# Nanobody swaps against a Cryobacterium Hpt domain-containing protein

Target sequence: MSSLVDPATLQRLRRDLGGDVAIQNRFVNDFLDLWHNRELRLCRALATADLEDADIVLLSIRSSSQMLGAVRLENTAGLLHRTLKDQDLPGCRQQLPRLAAVATDTCLALSRYIAR

Starting nanobody, numbered sequentially along the chain: QVQLQESGGGLVQAGGSLRLSCTVSGRIDDNAVLGWFRQAAGKGREFVAAMIWRLGITYHTDSVKGRFTISKDSAKNTMYLQMNSLKPEDTAVYYCAHRVDYGFDDPESKYRNWGQGTQVTVSS

This is the structural model for those sequences.
Amino acid sequence: MSSLVDPATLQRLRRDLGGDVAIQNRFVNDFLDLWHNRELRLCRALATADLEDADIVLLSIRSSSQMLGAVRLENTAGLLHRTLKDQDLPGCRQQLPRLAAVATDTCLALSRYIAR
Amino acid sequence: QVQLQESGGGLVQAGGSLRLSCTVSGRIDDNAVLGWFRQAAGKGREFVAAMIWRLGITYHTDSVKGRFTISKDSAKNTMYLQMNSLKPEDTAVYYCAHRVDYGFDDPESKYRNWGQGTQVTVSS
């Protein structure tokens, strides 16, 4: 399995939060709990050409991915976000299947991380 | 669309306490941070403390550590800043502010919505 989540980034998050594993797990669980609704919100925003809402959702995906070391999801969302800034909605929609696939794998990896 | 209104400022003697309130209206996004900044006369706005709203995780600048506590009342959609052991250098206009994407780097430029501010004056 490719490296979907950078363990060093998760260790830095723990250190930045004072070494508190419980706070780190809250960020991971929060990400897992929100993903389905984030995906739906992004799909709706792109379908209705709501560029402002798509921007906000993509910022949420990118910031939480960066915080947790989900490098592949961060990069995939970043590419989609740049396409959105070019106002290329068909290009954004073409990228959604890959974003969803990377996100599914990322959520599985994070779930395994907190189950240890 | 988030709107912010501060209250609770005033005049207090050094060593005293005040509690500031920030009432929030509108939709708060999933990764939102609500923060407190302050601006002393003739100076720029500086970060004081913030809360990752949905998670309740808080952090603050070193100069207020142990003296200021940030909290919320979710039922009232209100954030608080409890300021204890106040010093004359805490004198400033205090602003609450909102950003839509969390991180622990809190430059003023990341905050999109601002309240009008409330004056805190600490006399010696």

All structures and outcomes here were computed, and none was measured in an assay.

## CDR2 and target Phe27

The R54D+L55G design was predicted to bind far less tightly than the starting nanobody, and no reliable complex emerged. Binder Arg54 had formed a salt bridge with target Asp30 and rested on target Leu34. Binder Leu55 had packed against target Phe27 and Asp30, with a backbone hydrogen bond to target Arg26. The swaps would set like charges together and remove the leucine's packing, but their effects could not be separated.

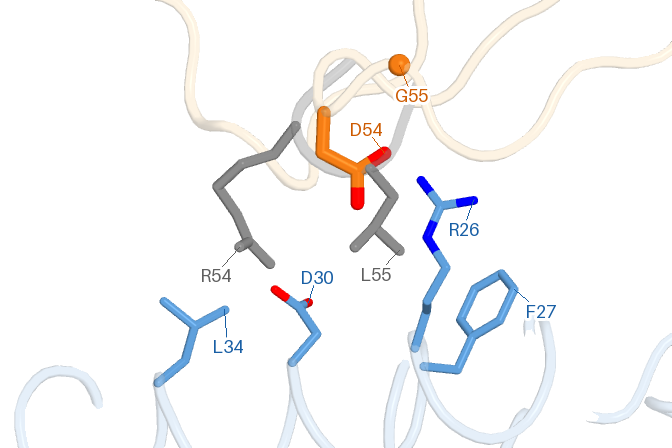
R54D+L55G laid onto the earlier pose near target Arg26, Phe27, Asp30 and Leu34, with old side chains gray, new ones orange and target residues blue. These views use one predicted model apiece and draw its polar contacts as dashes; only those that persist from model to model count as bonds in the text.

For predicted binding, L55Q was beneficial. Binder Gln55 lost the backbone hydrogen bond to target Arg26, but still lay against target Phe27 and now hydrogen-bonded to target Asp30. An amide probably suited this border between a ring and a carboxylate better than leucine did. Binder Arg54 also gained packing on target Asp30, and binder Val100 on target Ile56. This variant became the working design.

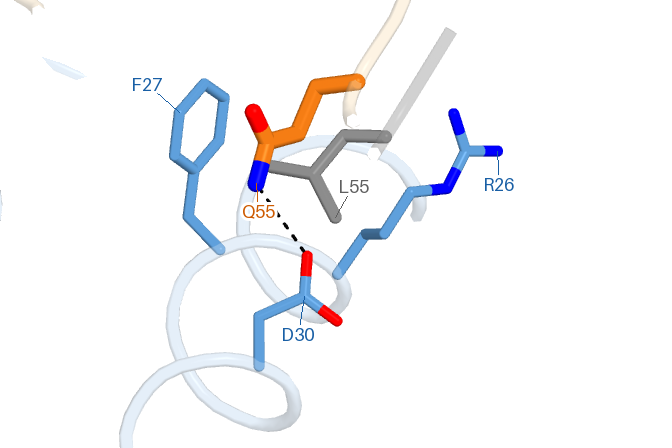
L55Q with target Arg26, Phe27 and Asp30.

## Contacts across the three loops

With D101S in CDR3, predicted binding suffered badly. Binder Asp101 had packed against target Leu59, whereas serine only grazed target Ser63. Binder Asp29 lost a salt bridge to target Arg41, and the packing recently gained by binder Arg54 and Val100 disappeared, although binder Arg27 formed a salt bridge with target Asp53. Such scattered changes suggested that the whole nanobody had shifted. The swap was discarded.

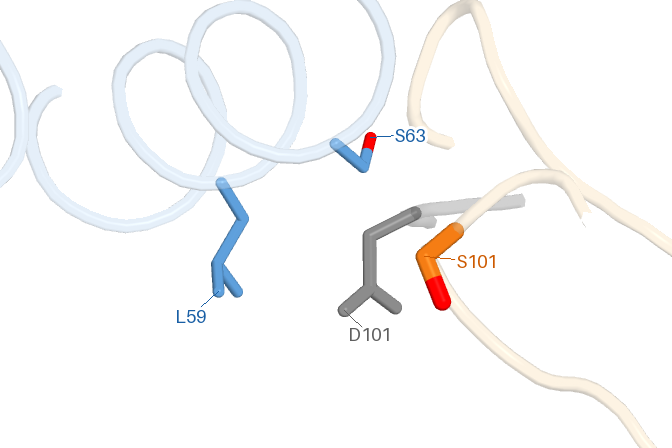
D101S with target Leu59 and Ser63.

The N31L design was expected to bind much less tightly than the working design. In CDR1, binder Asn31 had hydrogen-bonded to target Arg38, Ser63 and the backbone of Ser60. Leucine, whose side chain cannot make such bonds, found no stable contact and seemed ill suited to this polar patch. Binder Asp29, Asp30 and Asp101 lost their contacts with target Arg41, Leu34 and Leu59, respectively, and binder Arg54 came near the like-charged target Arg38. New salt bridges, from binder Arg27 to target Asp53 and binder Asp30 to target Arg41, evidently did not compensate.

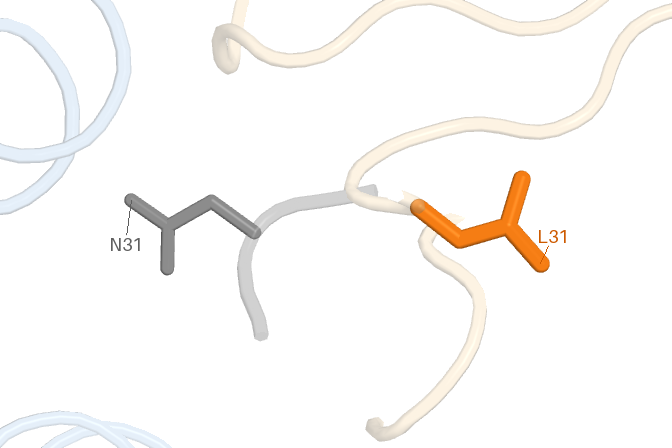
N31L, with the old binder laid onto the new pose and no target residue near enough to draw.

Against the same baseline, Q55R in CDR2 sharply lowered predicted affinity. Binder Gln55 had packed on target Phe27 and hydrogen-bonded to target Asp30, but the arginine variant had no dependable pose. Arginine could in principle pair with that aspartate, though its length and the nearby charges of binder Arg54 and target Arg26 may have prevented a fit. Glutamine was retained.

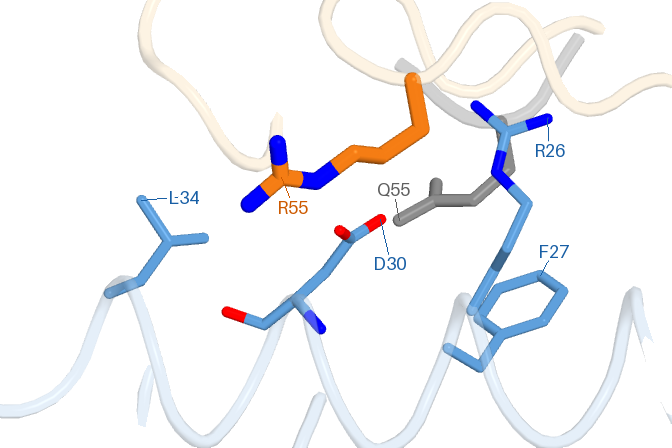
Q55R with target Arg26, Phe27, Asp30 and Leu34.

The modelled effect of Y102R in CDR3 was a large loss of binding, with no well-defined complex. Binder Tyr102 had lain against target Phe27, Ser63, Ser64 and Met67. A flat aromatic ring probably covered this uncharged surface in a way that a flexible, charged side chain could not, and tyrosine stayed.

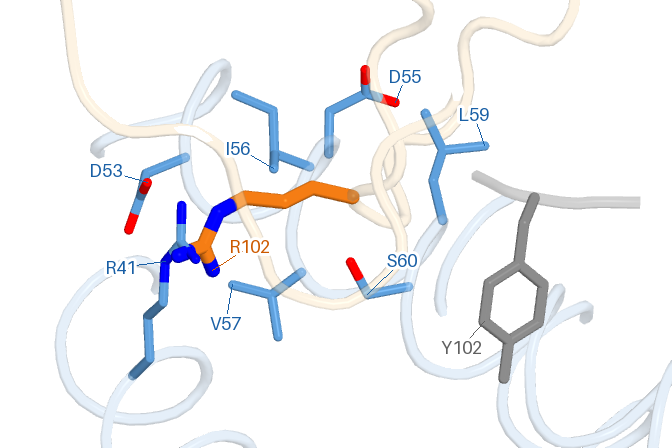
Y102R laid onto the earlier pose, with target Arg41, Asp53, Asp55, Ile56, Val57, Leu59 and Ser60.

## CDR1 near target Leu34 and Ser60

D30I was strongly detrimental to predicted binding and was not kept. Binder Asp30 had packed against target Leu34, a partner that might seem to favor isoleucine, yet the variant could not be placed with confidence. That contact did not explain the result. The aspartate may have supported the loop's shape or complemented the positive charge of nearby target Arg38.

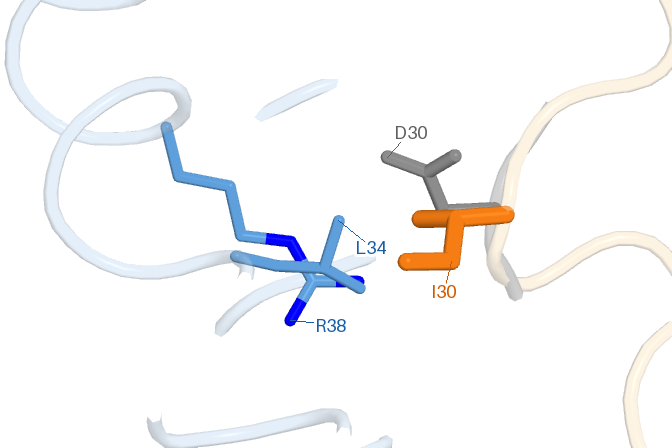
D30I laid onto the earlier pose, with target Leu34 and Arg38.

With N31T, predicted binding improved. Binder Thr31 gave up the asparagine's hydrogen bonds to target Arg38 and Ser63, but packed against target Ser60 and hydrogen-bonded to it. A compact, branched side chain with a hydroxyl may have fitted more snugly here, making fit more important than the number of bonds. The working design now carried L55Q+N31T.

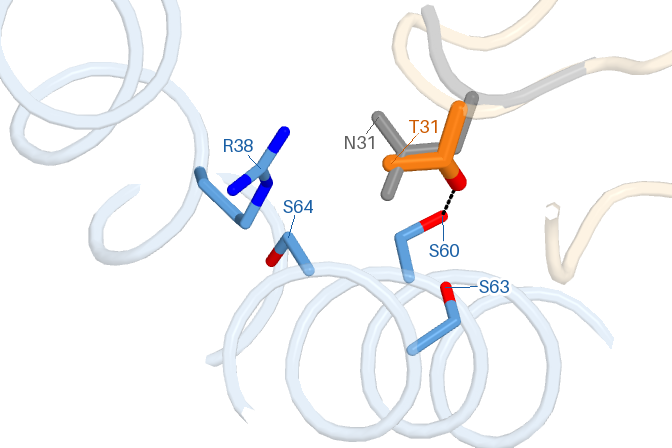
N31T with target Arg38, Ser60, Ser63 and Ser64.

The D30I+G103V design was expected to bind far more weakly than this new working design, and its placement was uncertain. Binder Asp30 had rested on target Leu34, while binder Gly103 in CDR3 had only brushed target Met67. Because D30I had already been damaging alone, the pair revealed little about valine at position 103.

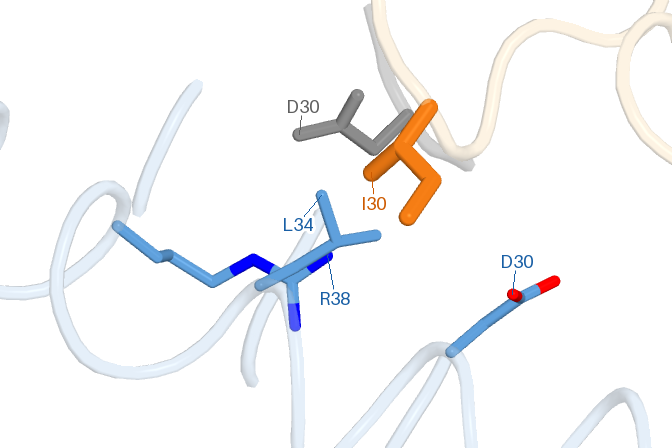
The D30I swap of this design laid onto the earlier pose, with target Asp30, Leu34 and Arg38.

Relative to the working design, T31S greatly lowered predicted affinity. Binder Ser31 kept both the hydrogen bond and the packing with target Ser60, and the only contact lost was a distant one, between binder Ile57 and target Leu17. This hardly accounted for so large a drop. Threonine's methyl group may have filled space or steadied the loop, and threonine was retained.

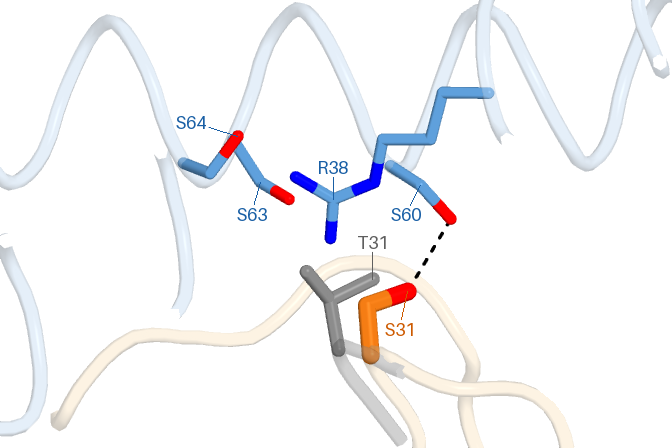
T31S with target Arg38, Ser60, Ser63 and Ser64.

## CDR3 and CDR1

The R112N swap in CDR3 did essentially nothing to predicted binding. Binder Arg112 had formed a salt bridge with target Asp55, whereas asparagine made no lasting contact, and binder Val100 gained packing on target Ser60. The salt bridge may have contributed little, as is common for solvent-exposed ion pairs, or the new packing may have offset its loss. The working design kept Arg112.

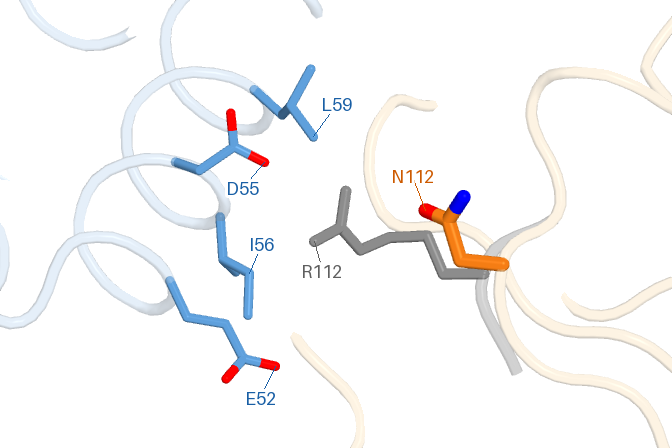
R112N with target Glu52, Asp55, Ile56 and Leu59.

For modelled binding, D30R+G103K was highly detrimental, leaving no credible pose. Binder Asp30, against target Leu34, and binder Gly103, at the edge of target Met67, had both become long, positively charged residues. Arginine might have been repelled by target Arg38, and lysine might have crowded CDR3, but neither swap was tested alone.

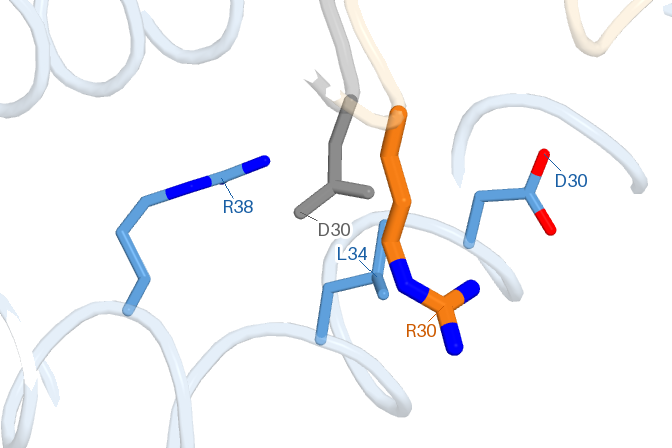
The D30R swap of this design laid onto the earlier pose, with target Asp30, Leu34 and Arg38.

With T31I+G103A, predicted binding suffered severely and the complex was again poorly defined. Isoleucine kept the branching of binder Thr31 but lacked a hydroxyl to bond with target Ser60. Alanine added a methyl group where binder Gly103 had skimmed target Met67, possibly restricting the backbone. Either swap could have been responsible, and neither was adopted.

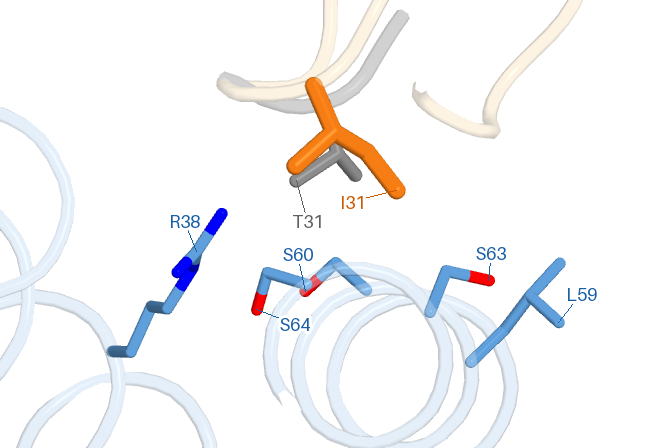
The T31I swap of this design, with target Arg38, Leu59, Ser60, Ser63 and Ser64.

## The surfaces around target Phe27 and Ser60

The I57V+D101G design was expected to bind more tightly than the working design. In CDR2, binder Val57 kept the isoleucine's packing on target Leu17 and Phe27 but no longer reached target Ile23. Binder Gly101 made only glancing contact with target Leu59 and Ser63, where aspartate had packed on Leu59, and binder Asp29 gained a hydrogen bond to target Ser60. The smaller residues may have let the loops settle differently, but neither swap could be credited alone. Since serine at position 101 had fared badly, shrinking that side chain was not a sufficient explanation. Both swaps entered the working design.

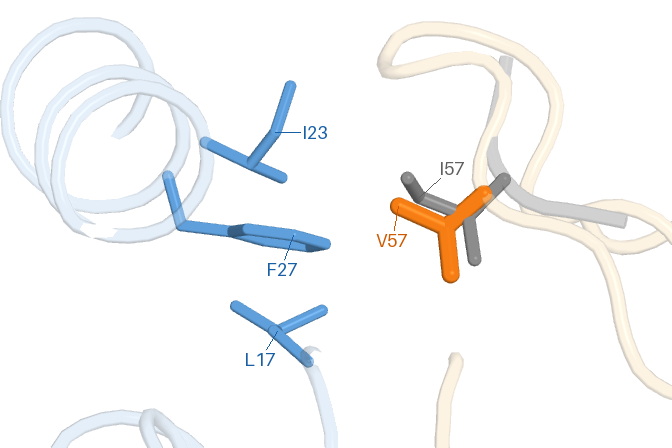
The I57V swap of this design, with target Leu17, Ile23 and Phe27.

From this baseline, T31N lowered predicted affinity by a wide margin. The restored binder Asn31 packed on target Ser60 but had neither threonine's hydrogen bond nor those it had made in the starting nanobody. Binder Tyr102 also lost its packing on target Ser63. Threonine stayed, apparently fitting this site better than the longer amide.

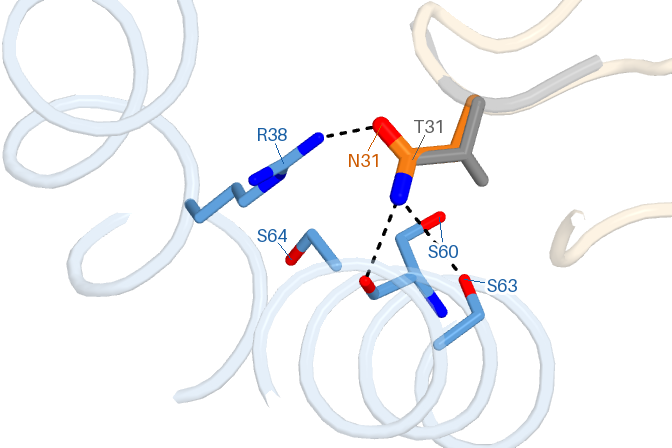
T31N with target Arg38, Ser60, Ser63 and Ser64.

The Q55R swap, repeated in this background, again greatly reduced predicted binding and gave no trustworthy pose. Binder Gln55 had by now packed against target Arg26 as well as Phe27, while hydrogen-bonding to target Asp30. Its closeness to Arg26 was consistent with repulsion of an incoming arginine, and glutamine was kept.

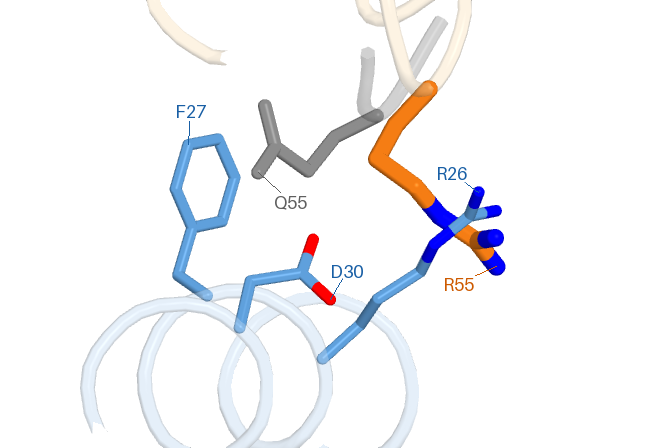
Q55R laid onto the earlier pose, with target Arg26, Phe27 and Asp30.

## The complete interface

The best design carried N31T+L55Q+I57V+D101G. It was predicted to bind far better than the starting nanobody, with a confidently modelled interface.

Final sequence: QVQLQESGGGLVQAGGSLRLSCTVSGRIDDTAVLGWFRQAAGKGREFVAAMIWRQGVTYHTDSVKGRFTISKDSAKNTMYLQMNSLKPEDTAVYYCAHRVGYGFDDPESKYRNWGQGTQVTVSS

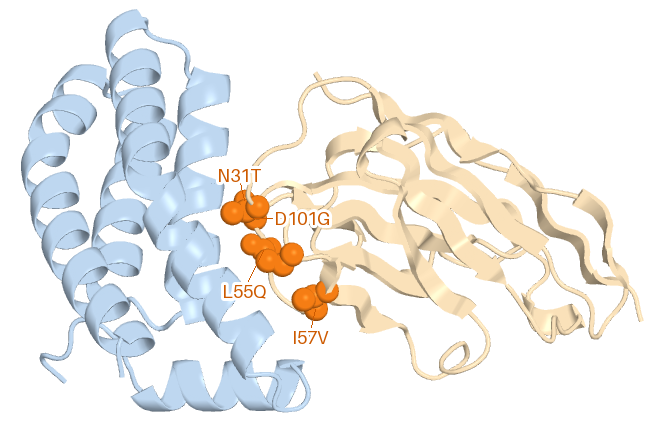
The whole final complex, with the target pale blue, the binder pale orange and side chains that differ from the start as orange spheres.

The predictions favored covering target Phe27 and its hydrophobic neighbors with aromatic and aliphatic side chains. Binder Ile52, Val57 and Tyr102 packed on Phe27, with Val57 reaching target Leu17 and Tyr102 spanning target Ser63, Ser64 and Met67. Binder Phe104 lay on target Asp16 and Met67, and binder Val100 on target Ile56 and Leu59. Of these, only positions 57 and 102 were varied: valine was tolerated at 57, and arginine was strongly disfavored at 102.

At the polar sites, the predictions favored a neutral amide at binder position 55, beside Arg54 and its salt bridge to target Asp30. Against target Ser60 they favored threonine at position 31, over serine, asparagine or leucine. Binder Asp29 linked target Arg41 and Ser60, while the salt bridge from binder Arg112 appeared dispensable.

The models argued against arginine at binder position 55, replacing binder Asp30 with isoleucine, and serine at position 101, where glycine succeeded only in a paired swap. Keeping binder Arg54 and Gly103 was the cautious choice, because every design that replaced them was predicted to bind far worse, although each also carried another swap.